Side-chain swaps in an antibody Fv against ribosomal protein bL17

The starting design is an antibody Fv modelled against large ribosomal subunit protein bL17 from Ureaplasma parvum serovar 3. It sits across the target's strands and reaches the neighbouring helices and a loop.

Target: MSYINKPGKTRAWRKMVSRQQVSDVISHGSIVTTKTKAKESQRHVDHLITLAKKNTLASRRAAAAILLGTNQHSADDLLRKLFNELGPKYANRAGGYTRVIKLGNRPGDNTEEAVLQLV

Starting design: VH: QVQLVQSGAEVKKPGSSVKVSCKASGGTSTKVSYSWVRQAPGQGLEYLGYIITFVDFVNYNEKFKGRVTITADKSTSTAYMELSSLRSEDTAVYYCARGSSKHGSYRGGMDVWGQGTMVTVSS VL: DVVMTQSPLSLPVTLGQPASISCRSSQSLDDDRYGSSVNWFQQRPGQSPRRLIYKVSNLDSGVPDRFSGSGSGTDFTLKISRVEAEDVGVYYCMQYSSLSNTFGQGTKLEIK

The predicted pose of the binder on its target:
Amino acid sequence: MSYINKPGKTRAWRKMVSRQQVSDVISHGSIVTTKTKAKESQRHVDHLITLAKKNTLASRRAAAAILLGTNQHSADDLLRKLFNELGPKYANRAGGYTRVIKLGNRPGDNTEEAVLQLV
Amino acid sequence: QVQLVQSGAEVKKPGSSVKVSCKASGGTSTKVSYSWVRQAPGQGLEYLGYIITFVDFVNYNEKFKGRVTITADKSTSTAYMELSSLRSEDTAVYYCARGSSKHGSYRGGMDVWGQGTMVTVSS
Amino acid sequence: DVVMTQSPLSLPVTLGQPASISCRSSQSLDDDRYGSSVNWFQQRPGQSPRRLIYKVSNLDSGVPDRFSGSGSGTDFTLKISRVEAEDVGVYYCMQYSSLSNTFGQGTKLEIK
Repeated sequence: MSYINKPGKTRAWRKMVSRQQVSDVISHGSIVTTKTKAKESQRHVDHLITLAKKNTLASRRAAAAILLGTNQHSADDLLRKLFNELGPKYANRAGGYTRVIKLGNRPGDNTEEAVLQLV
Repeated sequence: QVQLVQSGAEVKKPGSSVKVSCKASGGTSTKVSYSWVRQAPGQGLEYLGYIITFVDFVNYNEKFKGRVTITADKSTSTAYMELSSLRSEDTAVYYCARGSSKHGSYRGGMDVWGQGTMVTVSS
Repeated sequence: DVVMTQSPLSLPVTLGQPASISCRSSQSLDDDRYGSSVNWFQQRPGQSPRRLIYKVSNLDSGVPDRFSGSGSGTDFTLKISRVEAEDVGVYYCMQYSSLSNTFGQGTKLEIK
């Protein structure tokens, strides 16, 4: 078996990678990553959209604590996009704001790739 | 044996657009990606974007987002890259390259390259 | 964006001698236990680029075994154990991430 069960990266490192991927999805609508990271990030993106639908001061603070800057490097721009665009877009949807599309394994390490994207 | 054949050289005026094609032949699967990379005279390689042909996904280099459009026609195994609002600094050879999960990755495979298409932008 | 910095940019080498090309990323490219997403390409004079190595260390079919790749984190290396005349050209590393791919500047290998 070419797949080795993980030695842990630090919790802080995994948290930062997850925040960056989640921010990238909000910023660009879709990303390609590993299936494992896509499924993990999917939960966080759906959570962010739920916060955006609540649209309270508390939900804005919670979302701000998660979002990072992306290619344009403005977490504030993403917060505005999340609450002003995505919240209203999904107002009538009860959940399932994202999907994961499996792309198959990479050679050399048997890691499966996937697209994580907003519906 | 897979080959990528690109459209011929083009000479363009500033402000116009160019569309370069990249046709795969020789038993190409429809589950592939096509990447676009350019090289200005005497310069290195510069990534433009890629498309995964069997899902709704295109990635662009942010430097070119808004000016570059990448599409594909699965039925003809052909990818296209269109660059608009051309400037003299867009003079370059434009390459397409193939990716798949079996040949490294859809996003970084680039295991087969086209011959390149020279695009010259001059006033 | 992840910046890939190659060293050296010009590499004159005597035939039969080893060559080593370094590539450093502006941030770690580790993918936990699955390795890093780095490919190496060769562009001979007047030709399209050709992939030599994918996923850090995997040699492509038809590439001589005098080529090898290694590295992790931010530091990646392409080695040629014995340089031959056909190795003249420019060598590029490339990282591929979830948002964007970036090439190094290129290293021109010449026979001195």

All structures and outcomes here are model predictions, so experiments might show something different. Numbering runs sequentially along each chain rather than following an antibody scheme, and binder residues are always marked heavy or light.

In CDR-H2, heavy Phe54, Val55 and Phe57 cover a largely hydrophobic patch that includes target Ile31, Val32, Ile101, Leu103 and Val115. From CDR-H3, heavy Tyr106 lies on target Leu103 and heavy Arg107 pairs with target Glu113. Light Asp31 and Lys55 form salt bridges with target Lys37 and Asp109, respectively. This design is the first template, meaning the best design so far, from which each mutant is built and against which it is judged.

The first mutant combines heavy K31R and V58T with light V56I and N101S. None of the old residues holds a steady contact. The set is expected to reduce affinity. The pose shifts, heavy Arg31 grazes target Lys102 and Leu103, and heavy Thr58 brushes target Ser30. These faint contacts do not explain the loss.

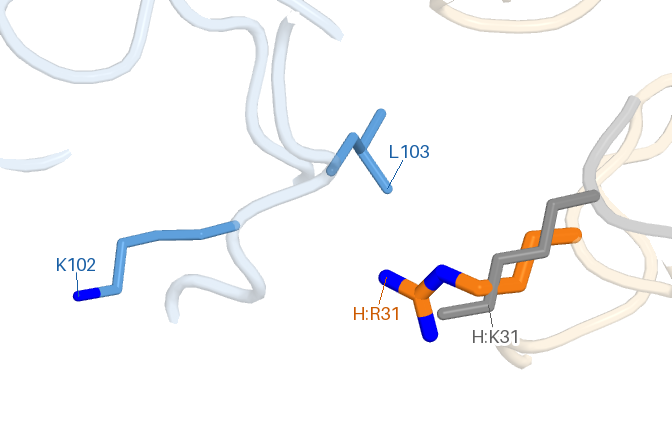
Heavy K31R near target Lys102 and Leu103, with the old side chain gray, the new one orange and target residues blue. Dashes in these pictures mark polar contacts in a single prediction; only those that persist from model to model count as bonds in the text.

Heavy S101G and R107Y come with light D32S and R33Y. Heavy Ser101 rests on target Gly104, heavy Arg107 engages target Val32 and Glu113, and the light pair has no lasting partner. The mutant is predicted to be harmful, with some doubt. Heavy Tyr107 retains target Val32 and Glu113, and light Tyr33 reaches target Trp13, Val17 and Lys37. However, heavy Ser105 and Tyr106 lose contacts as the pose shifts, which may outweigh the gains.

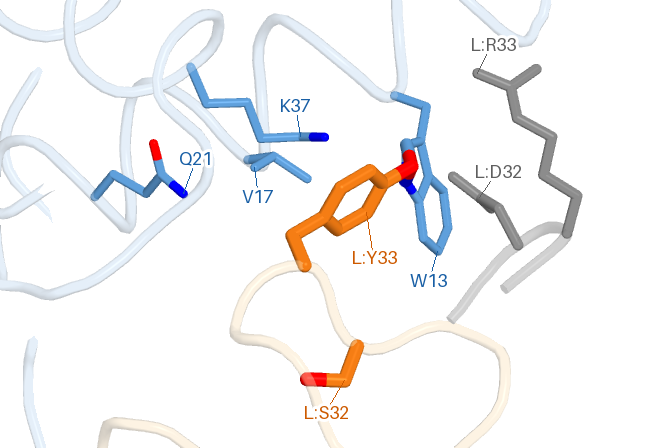
Light R33Y and D32S near target Trp13, Val17 and Lys37, with the old binder overlaid on the new pose.

The next mutant carries heavy S29F and K31R with light V56I and N101S, all at positions without stable contacts. It is expected to leave affinity about unchanged. Heavy Arg31 hydrogen bonds to the backbone of target Leu103, apparently to little effect, and the other new residues remain unengaged.

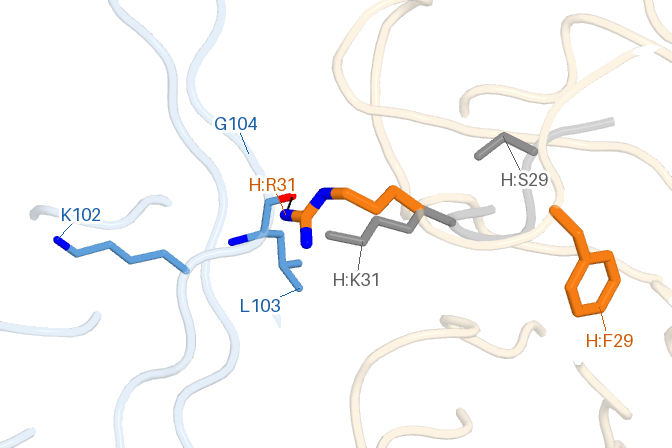
Heavy K31R and S29F, shown with target Lys102, Leu103 and Gly104.

Heavy S29D joins light D31E, R33Y and N101A. Of the old residues, only light Asp31 has a steady partner, target Lys37. The swaps are predicted to be harmless but bring no gain. The salt bridge disappears, while light Tyr33 settles against target Ile4 and Lys6 in a shifted pose, so loss and gain may cancel.

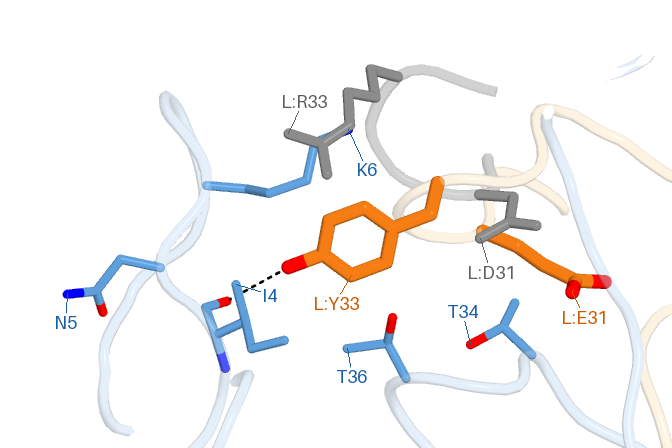
Light R33Y and D31E near target Ile4, Lys6 and Thr34, with the old binder overlaid on the new pose.

Heavy G109S and light R33Y replace residues that make no regular contact. Predicted affinity stays about level. Light Tyr33 now leans on target Lys37 and the CDR-H3 backbone hydrogen bonds to target Arg106, but heavy Arg107 loses its salt bridge, perhaps an even trade.

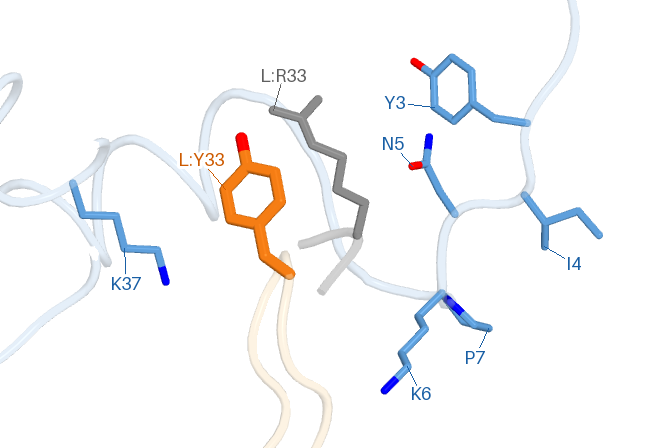
Light R33Y with target Ile4, Lys6 and Lys37.

Heavy F57A removes a ring lying across target Ser30, Ile31, Val32 and Val115, and is paired with heavy G109S at a noncontacting position. This mutant is expected to reduce affinity. Heavy Ala57 reaches only target Val115, although its neighbours pick up some packing as the pose shifts. Since heavy G109S is tolerated in the previous mutant, the likelier cause is that a methyl group cannot cover the strand as a ring does.

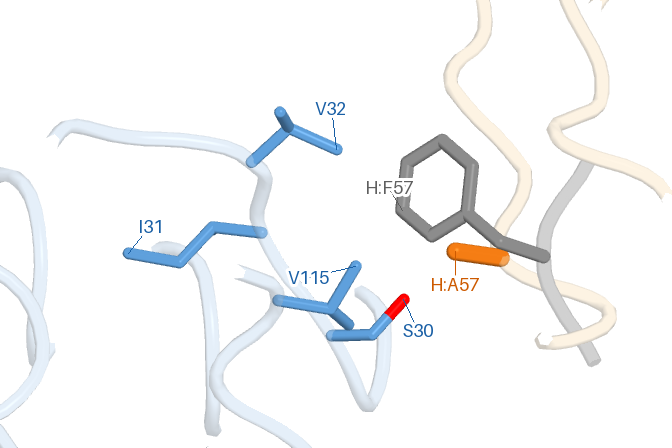
Heavy F57A against target Ser30, Ile31, Val32 and Val115.

Heavy F54I alters a contact with target Leu103, while light K55Q neutralises a lysine that pairs with target Asp109 close to target Arg106. The pair is predicted to be harmful. Heavy Ile54 still meets the leucine, and light Gln55 hydrogen bonds to both loop residues. Losing the aromatic surface, the salt bridge or both may cost more than relief from charge repulsion returns.

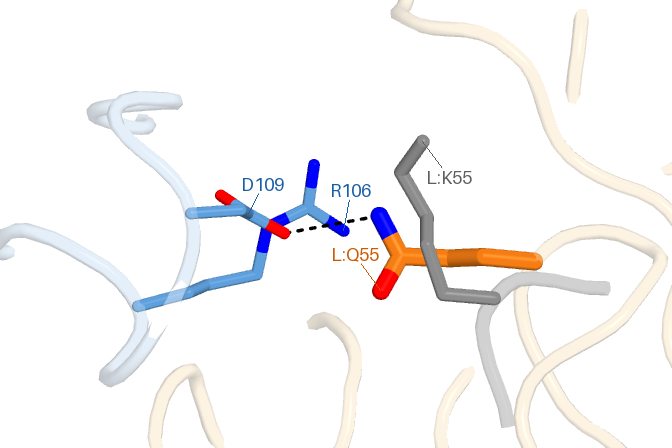
Light K55Q beside target Arg106 and Asp109.

Heavy V58T accompanies light R33Y, V56I and L59R, where none of the old residues grips the target. No real change in affinity is expected. In a shifted pose, light Tyr33 lies along target Val17, Gln20 and Gln21 and hydrogen bonds to target Asp24. The contacts do not reveal why this earns nothing.

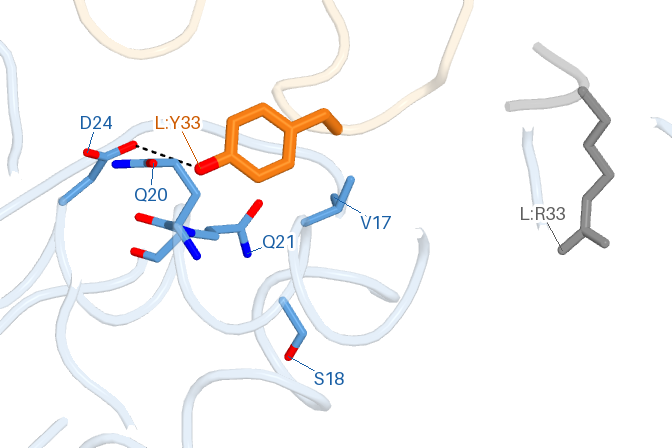
Light R33Y near target Val17, Gln20, Gln21 and Asp24, with the old binder overlaid on the new pose.

Heavy S101D and light S37E put acids in place of serines that touch target Gly104 and hydrogen bond to target Arg106, respectively. The mutant is expected to reduce affinity sharply. No reliable pose emerges, so any reason is tentative: despite the nearby arginine, carboxylates may be too bulky or too costly to strip of water here.

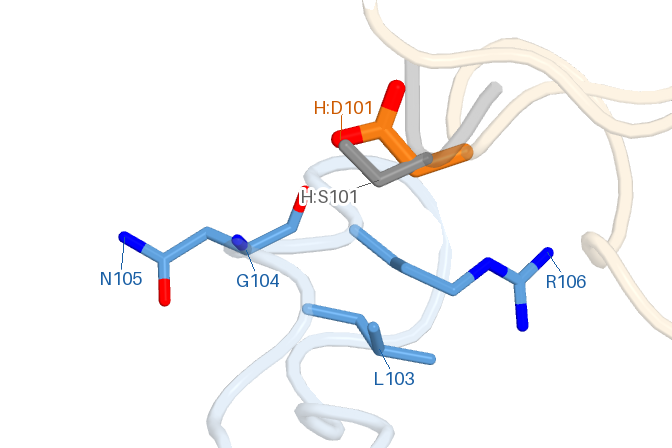
Heavy S101D with target Leu103, Gly104, Asn105 and Arg106.

Heavy G104F is combined with light D31E, Y54I and L99S. Heavy Gly104 skims target Arg106 and Pro107, light Asp31 pairs with target Lys37, light Tyr54 rests on target Pro107, and light Leu99 meets target Asp24 and His28. The set is predicted to be harmless, without benefit. Heavy Phe104 and light Ile54 find no steady partner, but light Glu31 stays against target Lys37 and light Ser99 hydrogen bonds to target Asp24, possibly compensating.

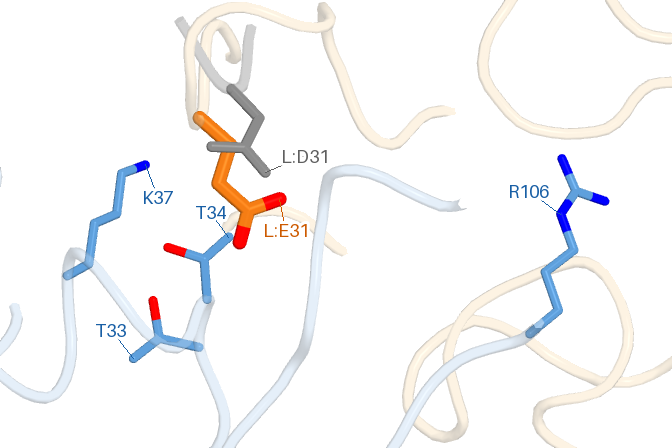
Light D31E beside target Thr33, Thr34 and Lys37.

Heavy R107Y replaces the arginine that holds target Val32 and Glu113 near the like-charged target Arg106, and light L99R replaces the leucine on target Asp24 and His28. The mutant is expected to enhance affinity and becomes the template. The pose shifts, with light Arg99 forming a salt bridge to target Asp24 and heavy Tyr107 covering target Val32 while hydrogen bonding to target Glu113. Moving a positive charge away from an arginine and toward an aspartate plausibly helps, though neither swap is tested alone.

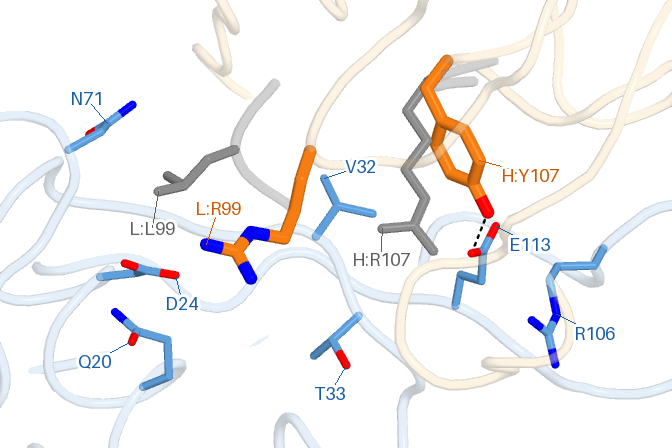
Heavy R107Y and light L99R with target Asp24, Val32, Arg106 and Glu113.

Heavy S101I and light R33E follow. In the new template, heavy Ser101 skirts target Leu103, Asn105 and Pro107, while light Arg33 lies against target Lys37 and bonds through its backbone to target Thr33. The pair is predicted to be very harmful. It yields no trustworthy pose, even though an acid near lysine looks attractive. Crowding at heavy position 101 would fit the earlier aspartate result, but the charge reversal could also be responsible.

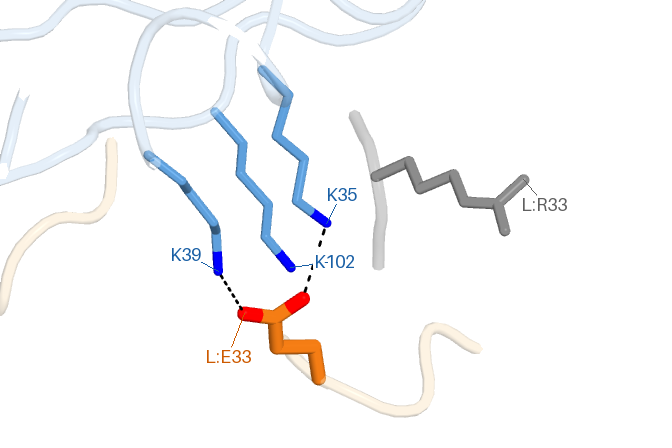
Light R33E with target Lys35, Lys39 and Lys102, with the old binder overlaid on the new pose.

Heavy T53S and V58K are made with light R33Y and L59R. Only light Arg33 starts in contact, at target Thr33 and Lys37. Affinity is expected to stay much the same. Light Tyr33 keeps those partners and adds target Trp13 and Val17, while the other new residues stay unengaged. The contacts leave the lack of gain unexplained.

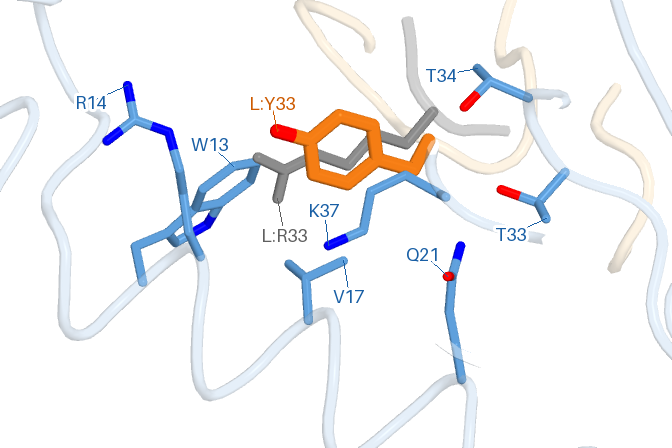
Light R33Y among target Trp13, Val17, Thr33 and Lys37.

Another mutant joins heavy F57Y and G104S to light R33Y and G35P. Heavy Phe57 covers target Ser30 through Val32, light Arg33 meets target Thr33 and Lys37, and heavy Gly104 and light Gly35 graze target Pro107 and Arg106, respectively. The combination is predicted to be helpful and is carried forward as the template. Heavy Tyr57 preserves the strand packing, heavy Ser104 stays marginal, light Tyr33 spreads over target Val17, Ser18, Gln21 and Lys37, and light Pro35 meets target Thr34. Proline may stiffen CDR-L1 and seat the tyrosine against the helix, but the credit belongs to the whole set.

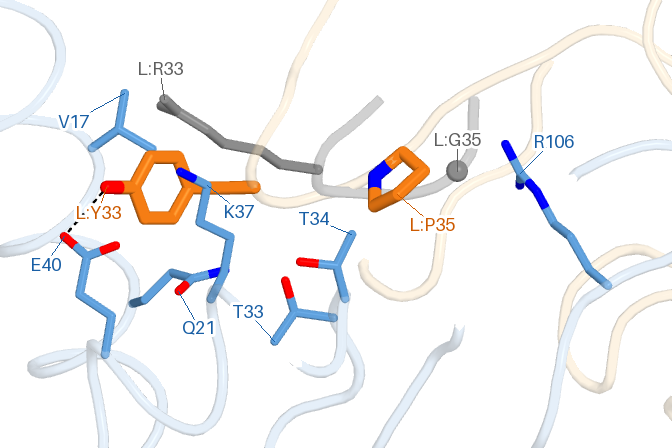
Light R33Y and G35P with target Val17, Gln21, Thr34 and Lys37.

Heavy Y57F comes with light D32E, P35G and R99L. Heavy Tyr57 lies on target Ser30 through Val32, light Asp32 brushes target Trp13 and Lys37, light Pro35 touches target Thr34, and light Arg99 pairs with target Asp24. The mutant is expected to reduce affinity greatly. It cannot be placed on the target with confidence. Removing the salt bridge while loosening CDR-L1 is one possible cause.

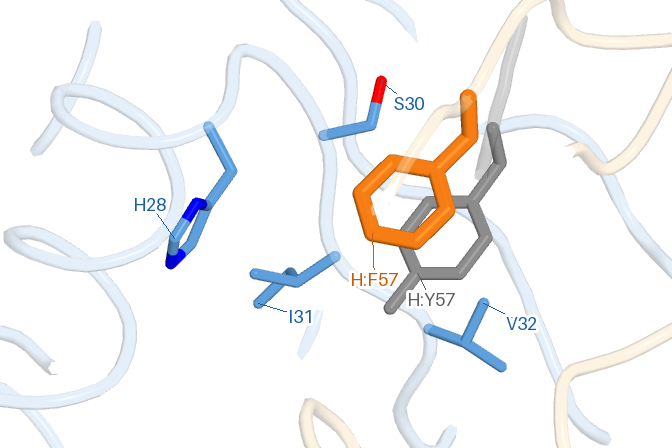
Heavy Y57F with target His28, Ser30, Ile31 and Val32.

Heavy S101G and light D32S trim residues with only glancing contacts, the former at target Leu103, Asn105 and Pro107, the latter at target Trp13 and Lys37. The pair is expected to enhance affinity and gives the next template. Both new residues remain marginal, so contacts do not account for the gain, although glycine may let CDR-H3 relax. Both swaps also appear in the probably harmful second mutant, suggesting that their value depends on context.

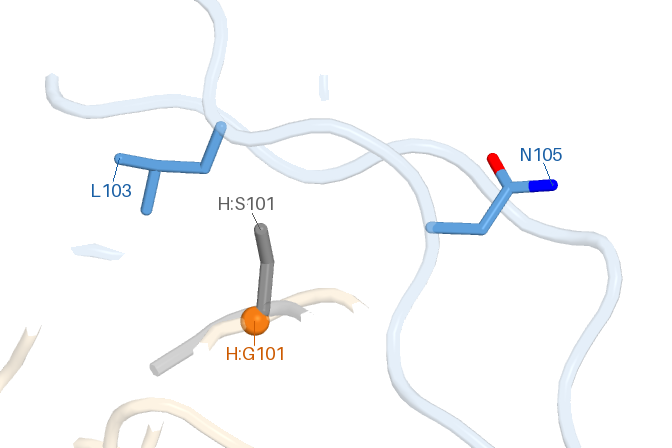
Heavy S101G near target Leu103 and Asn105.

Heavy V55S is combined with light Y34W, P35T and R99S. Heavy Val55 sits on target Ile101 and Val115, and light Tyr34 on target Gln21, Ile31 and Thr33. Light Tyr34 and Arg99 both engage target Asp24, while light Pro35 lightly touches the area around target Thr34. The mutant is predicted to be strongly harmful. The Fv adopts a different pose, with heavy Ser55 at target Met16 and Gln20 and light Trp34 at target His73, Asp77 and Lys81. Disturbing hydrophobic and charged anchors together probably undoes the original fit.

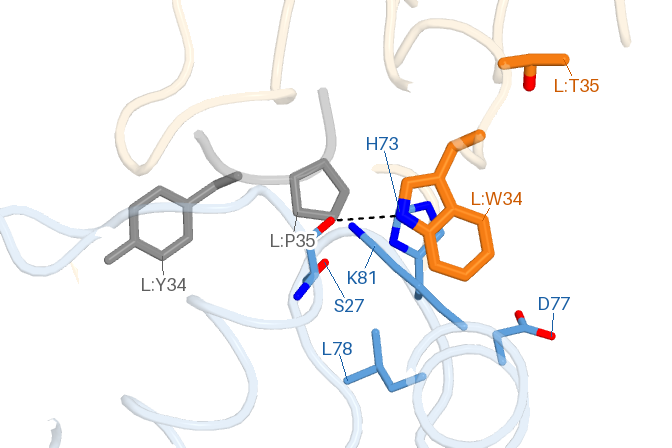
Light Y34W and P35T near target Ser27, His73, Asp77 and Lys81, with the old binder overlaid on the new pose.

Heavy Y57F and Y107R restore starting residues. Heavy Tyr57 covers target His28 and Ser30 through Val32, while heavy Tyr107 rests on target Val32 and hydrogen bonds to target Arg106 and Glu113. The mutant is expected to reduce affinity. Heavy Phe57 loses target His28, and heavy Arg107 keeps only target Val32, without regaining its salt bridge. The missing hydrogen bonds are a plausible cause, though either swap may contribute.

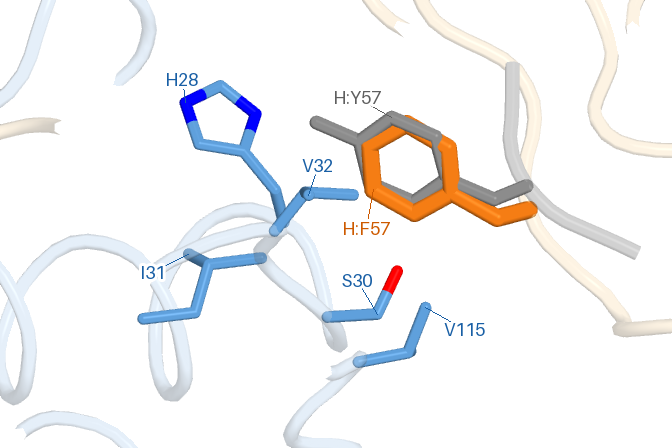
Heavy Y57F beside target His28, Ser30, Ile31, Val32 and Val115.

The best design overall carries heavy F57Y, S101G, G104S and R107Y with light D32S, R33Y, G35P and L99R. Together these swaps are expected to enhance affinity greatly over the start, and the interface is modelled with confidence.

Final design: VH: QVQLVQSGAEVKKPGSSVKVSCKASGGTSTKVSYSWVRQAPGQGLEYLGYIITFVDYVNYNEKFKGRVTITADKSTSTAYMELSSLRSEDTAVYYCARGSGKHSSYYGGMDVWGQGTMVTVSS VL: DVVMTQSPLSLPVTLGQPASISCRSSQSLDDSYYPSSVNWFQQRPGQSPRRLIYKVSNLDSGVPDRFSGSGSGTDFTLKISRVEAEDVGVYYCMQYSSRSNTFGQGTKLEIK

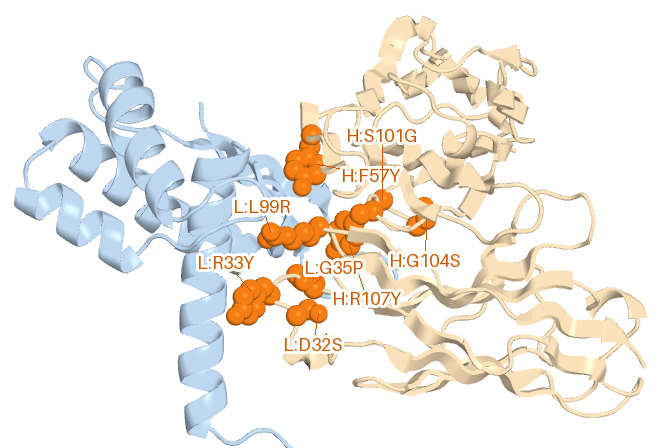
The final complex, with the target pale blue, the binder pale orange and side chains that differ from the start as orange spheres.

On the target's strands, the predictions favor hydrophobic and aromatic cover: heavy Phe54 and Tyr106 on target Leu103, heavy Val55 on target Ile101 and Val115, and heavy Tyr57 across target Ser30 through Val32. Tyrosine suits heavy position 107, where its ring meets target Val32 and it hydrogen bonds to target Arg106 and Glu113.

Along the helix, they favor light Tyr33 and Tyr34 followed by light Pro35, although light Tyr33 brings no gain in several other combinations. Positive side chains at light positions 99 and 55 complement target Asp24 and Asp109, and small, neutral residues are preferred at heavy 101 and light 32.

Because every mutant carries several swaps, the warnings apply to combinations. The predictions disfavor those that strip the rings from heavy 54 or 57, enlarge heavy 101 while adding an acid at light 33 or 37, or give up light Arg99 together with light Pro35.